Client: The target is the lipid/polyisoprenoid-binding YceI-like domain-containing protein from Aureicoccus marinus.

Target sequence: MNLRHLLSLIALFFTINTVFSQDSLNRMRFTNVDVRFTFPSKNVKGTFTQFSFPDTVHLDSLQPQEWKASIQVGSIETGNAIRDWHLMSKKYFNRKEFTTMEFHTESLIKTSNGYQIKGNIRIKGVQKPLELRIEKNPSKDYYTAIGELFSSDFGIWIKKKKEENKVTFRIRFGLKESL

Starting minibinder: DDEKREERIEMLEFLAERFEEFKELFEKYMELKGKGDDKSELEKIKDQLLEYFEELEDIYKDFKEEDDDDDDDEDFEPKFQSLYLSFYLAIILL

Co-folded model of the target and the binder:
Amino acid sequence: MNLRHLLSLIALFFTINTVFSQDSLNRMRFTNVDVRFTFPSKNVKGTFTQFSFPDTVHLDSLQPQEWKASIQVGSIETGNAIRDWHLMSKKYFNRKEFTTMEFHTESLIKTSNGYQIKGNIRIKGVQKPLELRIEKNPSKDYYTAIGELFSSDFGIWIKKKKEENKVTFRIRFGLKESL
Amino acid sequence: DDEKREERIEMLEFLAERFEEFKELFEKYMELKGKGDDKSELEKIKDQLLEYFEELEDIYKDFKEEDDDDDDDEDFEPKFQSLYLSFYLAIILL
């Protein structure tokens, strides 16, 4: 075997490994999802414990339509069962008519520390624009999506003044290679 | 109407169940208070009891604001006020 044949075999080997490596990194799935929120004006913190995230997303070819979420209103937990029931009533979430909240992404841009998402959220039958910042934890293998909205924009008035109806939220999640 | 009456029945049943949880927590508070230690736990339980009562008051406020002029359900408000009084009597002992 001469040097030209050896170099050709090495080049072929390198090409094959590069192709397979890219394909194996394409598909990711959400793991260990945790949905938290804070209502600062009443010093209330809570979670939603039932939700649906996509089975698969692609990180090397970003497709905004993959990045969606659905949250069950009835899974709200604020540490006070009377408050949870009250929030689900007709005056507030009206869970009997509006069982879920939905988010759909319109644009998804990779950033130095994660992603920037622009999309729409539907709450109590009202759709509004929403921006999310996704940040990767520098020392742990998880991401946090961060955003804020006003519940009053969706007809949910807990306080009389709009600015007092601010909700901040954080969604922690992992992404692992889909097999 | 039938939908409004059903909502009121569901609310009263729910609050009665929550009162059993509240009562258990209140009994725990009184037991710990009698022992005279763990002041951090006492404050946590007291805050939780007060928070339950505050939300009950918010529910009653919403009910009073949404009541219409031709409401004939004479049984609802006395039943609600009975539950409210049960919570209130525990709160004043804190």
């Amino acid at each position: 075997m001469n040097l030209r044949h050896l170099l050709s075999l090495i080049a072929l080997f390198f090409t094959i490994n590069t192709v397979f490596s890219q394909d194996s990194l394409n598909r990711m799935r959400f793991t260990n999802v945790d949905v938290r929120f804070t209502f600062p004006s009443k010093n209330v913190k809570g979670t939603f414990t039932q939700f649906s995230f996509p089975d698969t997303v692609h990180l090397d070819s970003l497709q905004p339509q993959e990045w969606k979420a659905s949250i069950q209103v009835g899974s709200i937990e604020t540490g006070n069962a009377i408050r949870d029931w009250h929030l689900m009533s007709k005056k507030y979430f009206n869970r009997k008519e509006f069982t879920t909240m939905e988010f759909h992404t319109e644009s998804l841009i990779k950033t130095s520390n994660g992603y920037q998402i622009k999309g729409n959220i539907r709450i109590k039958g009202v759709q509004k624009p929403l921006e999310l910042r996704i940040e990767k934890n520098p020392s742990k293998d998880y991401y946090t999506a961060i955003g804020e909205l006003f519940s009053s924009d969706f007809g949910i008035w807990i306080k009389k003044k709009k600015e007092e109806n601010k909700v901040t939220f954080r969604i922690r999640f992992g992404l692992k290679e889909s097999l | 109407d039938d939908e409004k009456r059903e909502e009121r029945i569901e609310m009263l049943e729910f609050l009665a169940e929550r009162f059993e949880e509240f009562k258990e927590l209140f009994e725990k508070y009184m037991e710990l208070k009698g022992k005279g230690d763990d002041k951090s736990e006492l404050e946590k339980i007291k805050d939780q009891l007060l928070e339950y009562f505050e939300e009950l008051e918010d529910i009653y406020k919403d009910f009073k604001e949404e009541d219409d002029d031709d409401d004939d359900d004479e049984d609802f408000e006395p039943k609600f006020q009975s539950l409210y009084l049960s919570f209130y009597l525990a709160i004043i002992l804190l």

Consultant: All the structures and effects on binding discussed here are computational predictions, not measurements.

Client: The first step is Arg18Gln, in the binder's first helix. What happens?

Consultant: The mutant is predicted to bind more tightly and becomes the baseline. Gln18 rests against the target's Ile82, as the arginine did, though binder Glu51 stops packing on target Arg83. A neutral side chain may be a better neighbour for this hydrophobic residue on a positively charged stretch of the target.

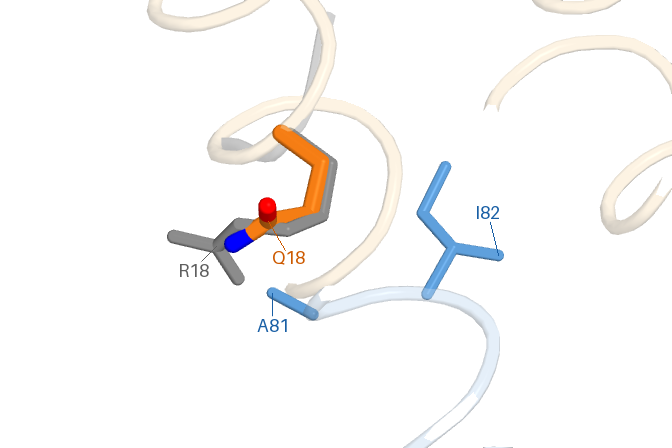
Arg18Gln beside target Ala81 and Ile82, with the old side chain in gray, the new one in orange and target residues in blue. The close-ups each come from a single predicted structure, whose polar contacts are dashed; the description keeps to bonds found in a majority of the models.

Client: What about Asp62Phe, in the second helix?

Consultant: Predicted binding is far weaker, so Asp62 stays. The aspartate hydrogen-bonds to the target's His86 and Tyr92 and forms a salt bridge with its Lys91. Phenylalanine keeps only the packing against Lys91, and binder Glu65 loses its own bridge to that lysine. A nonpolar ring apparently cannot replace this polar network.

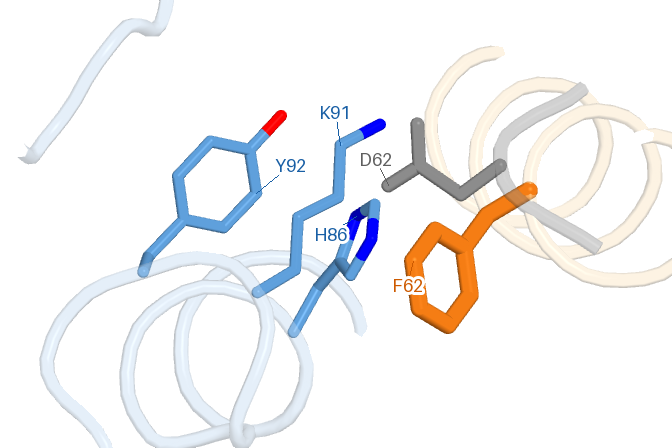
Asp62Phe with target His86, Lys91 and Tyr92.

Client: And Glu51Ala, earlier in that helix?

Consultant: It is predicted to bind about as well as the baseline and is not adopted. The backbone hydrogen bond with target Asn80 survives, while the salt bridge to target Arg83 goes. That bridge therefore seems dispensable.

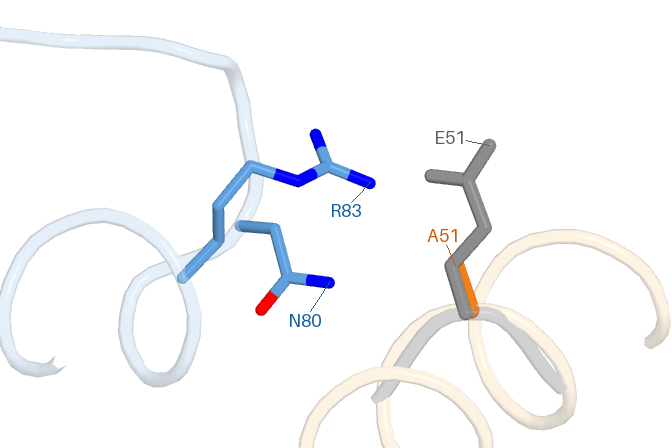
Glu51Ala with target Asn80 and Arg83.

Client: How does Phe87Met fare, in the third helix?

Consultant: This design is predicted to bind more weakly, and the binder keeps Phe87. The ring sits against target Ile82, which methionine only grazes. Both are hydrophobic, so the difference probably lies in shape: a broad, rigid ring covers the isoleucine better than a thin, flexible chain.

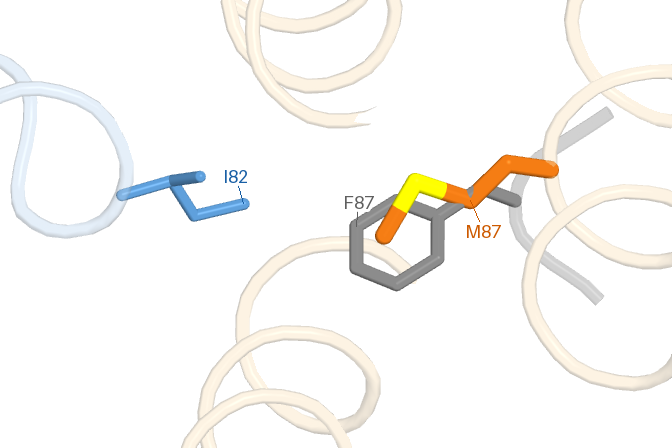
Phe87Met next to target Ile82.

Client: What does Glu51Leu do?

Consultant: It weakens predicted binding, so Glu51 remains. Like alanine, leucine retains the backbone hydrogen bond with target Asn80 and gives up the bridge to Arg83. Binder Glu7 also gains a hydrogen bond to the backbone of target Lys90. Since alanine is tolerated, the lost bridge alone is an unlikely cause. A bulkier nonpolar group may sit poorly in these polar surroundings.

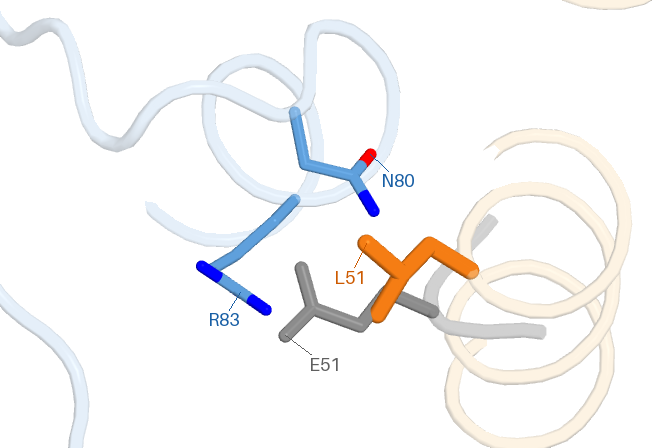
Glu51Leu with target Asn80 and Arg83.

Client: What comes of Glu55Trp, in the second helix?

Consultant: The mutant is predicted to bind much more weakly and is dropped. Glu55 packs on target Ile82 and Arg83, with a salt bridge to Arg83 and a hydrogen bond to His86. Tryptophan trades those polar bonds for wider packing that takes in the target's His86, Leu87 and Tyr92.

Elsewhere, binder Glu10 and Asp58 lose their bridges to target Lys96 and Lys42, and binder Asp62 loses its hydrogen bond to Tyr92, although binder Glu54 picks up Lys42. Such scattered changes suggest that the large ring shifts the binder's seating.

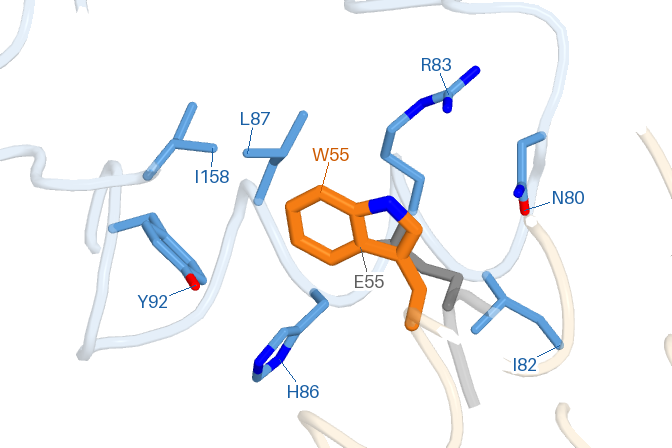
Glu55Trp among target Asn80, Ile82, Arg83, His86, Leu87, Tyr92 and Ile158.

Client: And its neighbour, Leu56Ala?

Consultant: Weaker binding is predicted, and Leu56 is retained. Either side chain only brushes target Ile82, so the contacts do not explain the result. Leucine may help hold the binder's helices together.

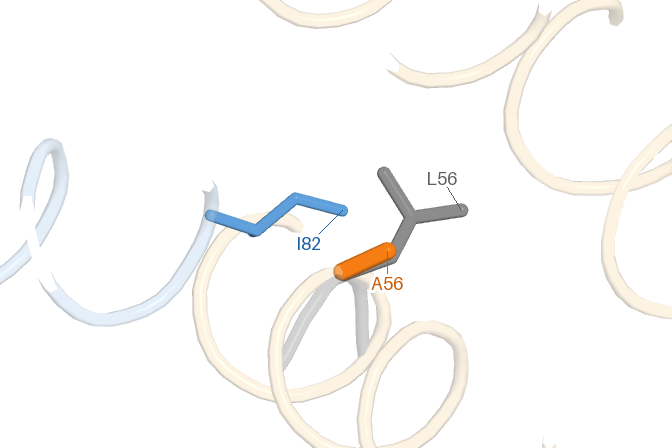
Leu56Ala near target Ile82.

Client: How about Leu15Thr, in the first helix?

Consultant: It is predicted to bind more weakly, so the baseline stands. Leu15 lies against target Ile82, whereas threonine has no stable contact with the target. Binder Glu7 now reaches target Trp85 and the Lys90 backbone, evidently without compensating. Threonine is shorter, more polar and less suited to helices, and any of these could matter.

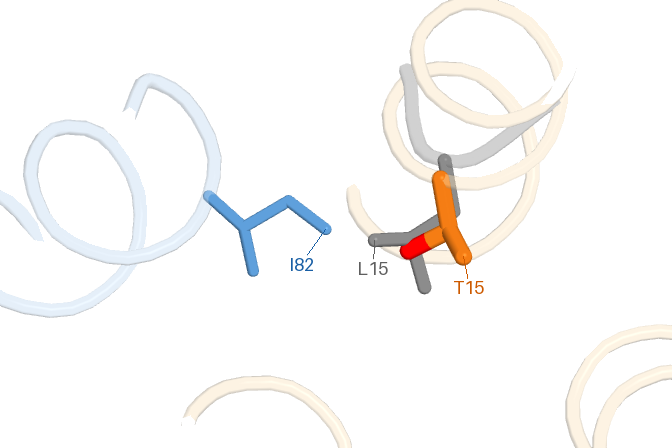
Leu15Thr near target Ile82.

Client: What is the effect of Phe14Trp, right beside it?

Consultant: Predicted binding becomes far weaker, and Phe14 stays. Phenylalanine nestles against Ala81, Ile82 and Trp85 on a target helix. Tryptophan keeps Ala81 and Trp85 and hydrogen-bonds to the Ala81 backbone, but loses Ile82. Binder Glu7 again bonds to the backbone of target Lys90. The larger ring probably fits this hydrophobic patch too poorly for extra hydrogen bonds to help.

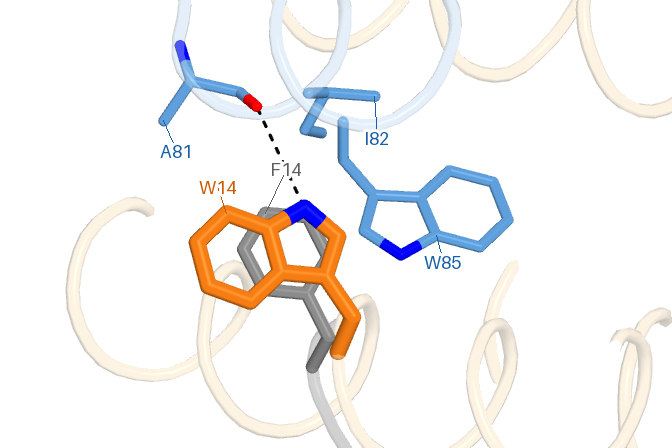
Phe14Trp against target Ala81, Ile82 and Trp85.

Client: What happens with Asp58Val, in the second helix?

Consultant: That design is predicted to bind more weakly and is set aside. Asp58 forms a salt bridge with Lys42, in a target loop. Valine instead touches target His86, and binder Glu65 loses its bridge to target Lys91. This small nonpolar contact seems too little to repay the lost charge pairs.

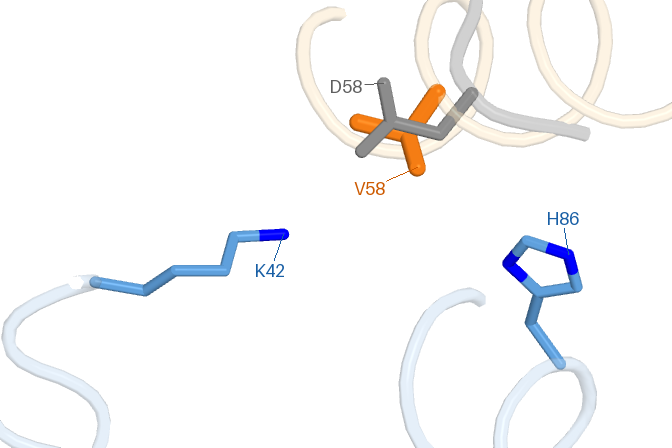
Asp58Val with target Lys42 and His86.

Client: And Tyr52Arg, in the same helix?

Consultant: The prediction is for tighter binding, so Arg52 joins Gln18 in the baseline. Tyrosine packs on target Asn80 and Ile82, and arginine on Ile82 alone. Binder Glu55 gains packing on target His86, while binder Leu15 slips back from Ile82. The contacts offer no clear explanation, though a flexible side chain might let the helix settle more comfortably.

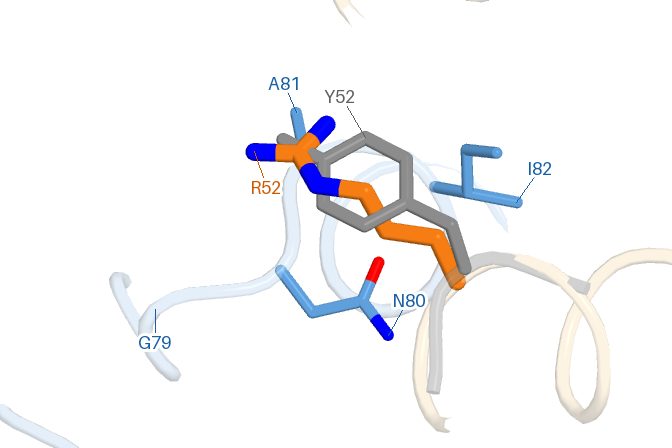
Tyr52Arg beside target Gly79, Asn80, Ala81 and Ile82.

Client: How does Glu55Ser turn out?

Consultant: It is predicted to bind more tightly and is carried forward. Serine gives up the salt bridge to target Arg83 and all contact with His86, but still packs on Ile82 and Arg83 and adds a hydrogen bond to Asn80. Tryptophan sacrifices the same polar bonds with the opposite result, which suggests that this spot is cramped and suits a small polar side chain.

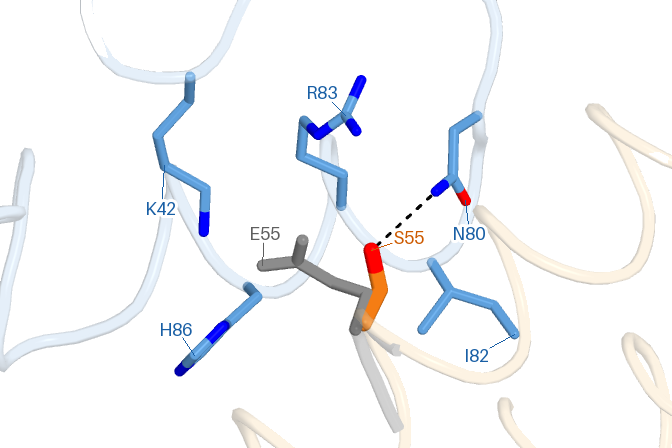
Glu55Ser with target Lys42, Asn80, Ile82, Arg83 and His86.

Client: What about Leu15Glu?

Consultant: Binding is predicted to be weaker, so the leucine stays. In this baseline Leu15 only skims target Ile82, and glutamate makes no lasting contact. Binder Phe14 loses Ile82, and binder Glu10 loses its bridge to target Lys96. Meanwhile, binder Leu56 moves onto Ile82, and binder Lys79 and Phe80 onto Trp85. Taken with the threonine result, this suggests that a hydrophobic residue at position 15 helps keep the first helix in place.

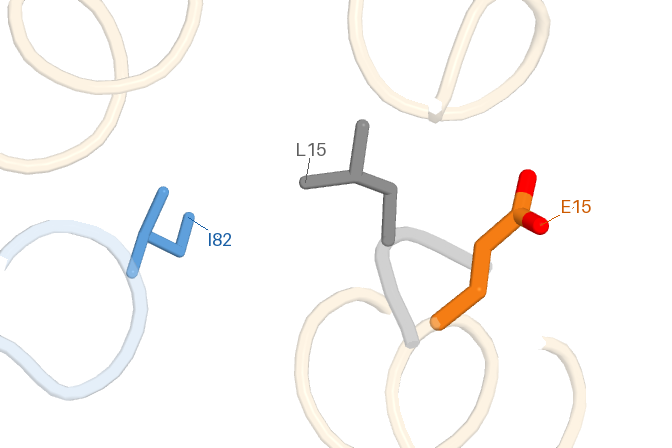
Leu15Glu near target Ile82.

Client: What does Asp58Trp give?

Consultant: Predicted binding is essentially unchanged, and the baseline keeps Asp58. The bridge to target Lys42 disappears, but tryptophan spreads over the target's His86, Leu87 and Tyr92 and hydrogen-bonds to Tyr92. Binder Asp62 also gains packing on His86. These contacts may offset the lost bridge in a way valine's cannot, although the two mutations start from different baselines.

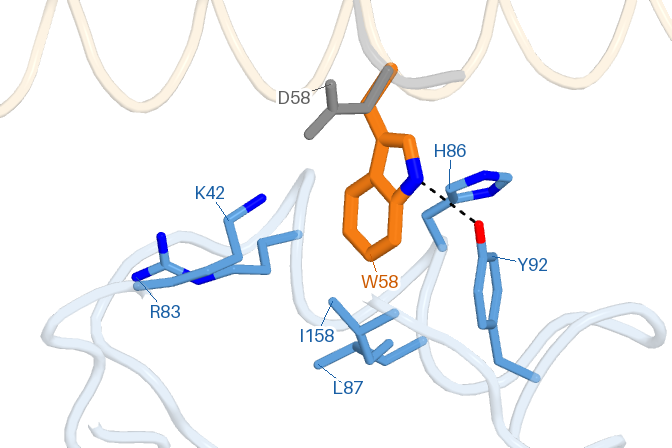
Asp58Trp among target Lys42, Arg83, His86, Leu87, Tyr92 and Ile158.

Client: And Met11Ala, in the first helix?

Consultant: The mutant is predicted to bind about as tightly as before and is not taken up. Alanine still touches target Trp85, as methionine does, and binder Glu3 gains a salt bridge to target Lys90. A long side chain seems unnecessary here.

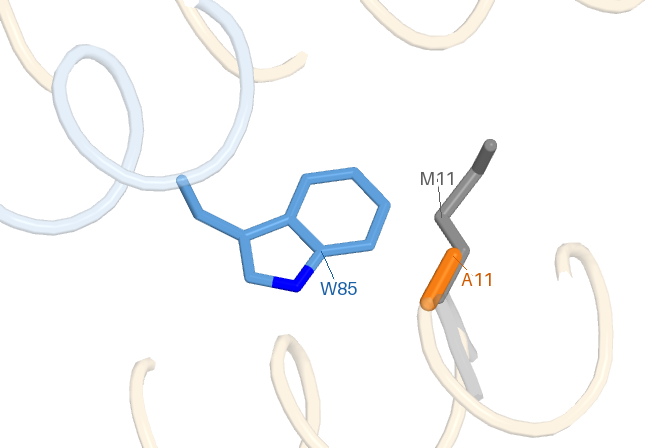
Met11Ala against target Trp85.

Client: How does Lys4Asp do, near the start of that helix?

Consultant: It makes no real difference to predicted binding, so Lys4 remains. The lysine has no regular partner on the target, while aspartate forms a salt bridge with target Lys90. Charge pairs at an exposed edge often add little, because water competes for both partners.

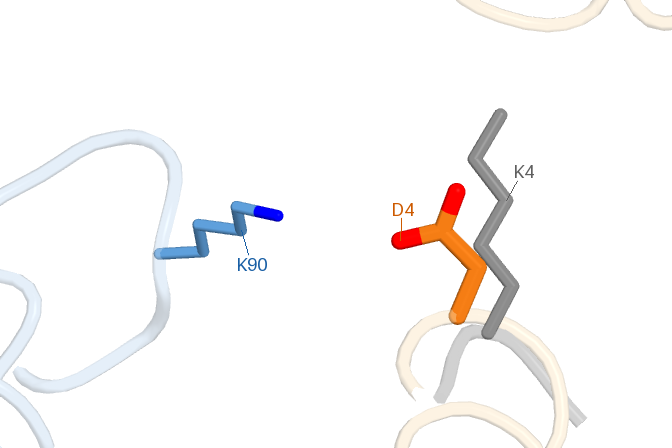
Lys4Asp with target Lys90.

Client: What about Glu43Gln, in the second helix?

Consultant: Predicted binding stays about level, and the mutation is not kept. Neither side chain makes a stable contact with the target, so removing this charge probably goes unnoticed at the interface.

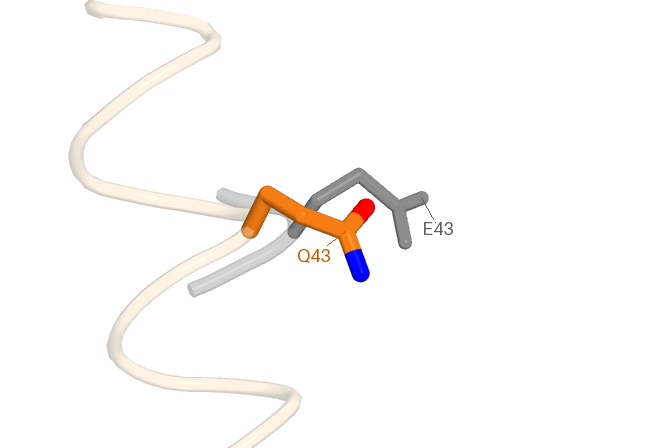
Glu43Gln, with no target residue close enough to be drawn.

Client: Which design is best overall?

Consultant: It is Arg18Gln/Tyr52Arg/Glu55Ser. Its interface is modelled with confidence, and it is predicted to bind far more tightly than the starting design.

Final sequence: DDEKREERIEMLEFLAEQFEEFKELFEKYMELKGKGDDKSELEKIKDQLLERFESLEDIYKDFKEEDDDDDDDEDFEPKFQSLYLSFYLAIILL

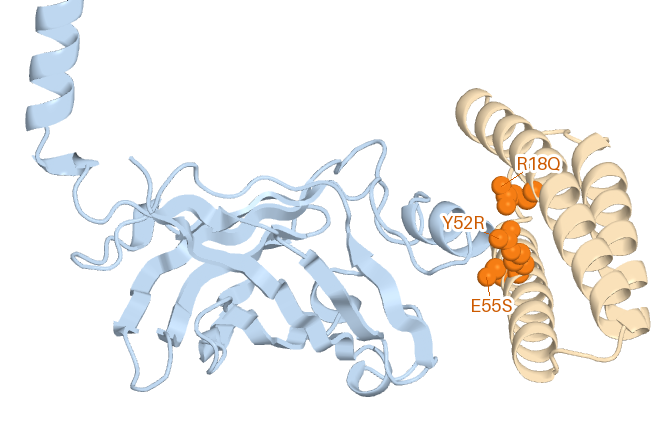
The whole final complex, with the target in pale blue, the binder in pale orange and the side chains that differ from the start as orange spheres.

Client: So what does this target want from a binder?

Consultant: The predictions favor well-fitted cover for the hydrophobic helix face formed by its Ala81, Ile82 and Trp85. On the binder, that means phenylalanine at 14 and 87, with Ile59 against the target's Trp85 and His86, and leucines at 15 and 56 in likely supporting roles. Beside target Ile82, they prefer neutral glutamine at binder position 18, arginine at 52 and a small serine at 55, which can hydrogen-bond to target Asn80.

Around that patch, they favor acidic partners for the target's lysines, above all binder Asp62 with its bonds to His86, Lys91 and Tyr92. Binder Glu10, Asp58 and Glu65 pair with Lys96, Lys42 and Lys91, respectively. Not every salt bridge matters, though: alanine is tolerated at binder position 51 and tryptophan at 58, and a new bridge from position 4 adds no clear benefit.

The predictions argue most strongly against tryptophan at 14 or 55 and phenylalanine at 62. They also disfavor polar residues at 15, leucine at 51, alanine at 56, valine at 58 and methionine at 87. Here they reward a side chain that fits its site over one that simply touches more of the target.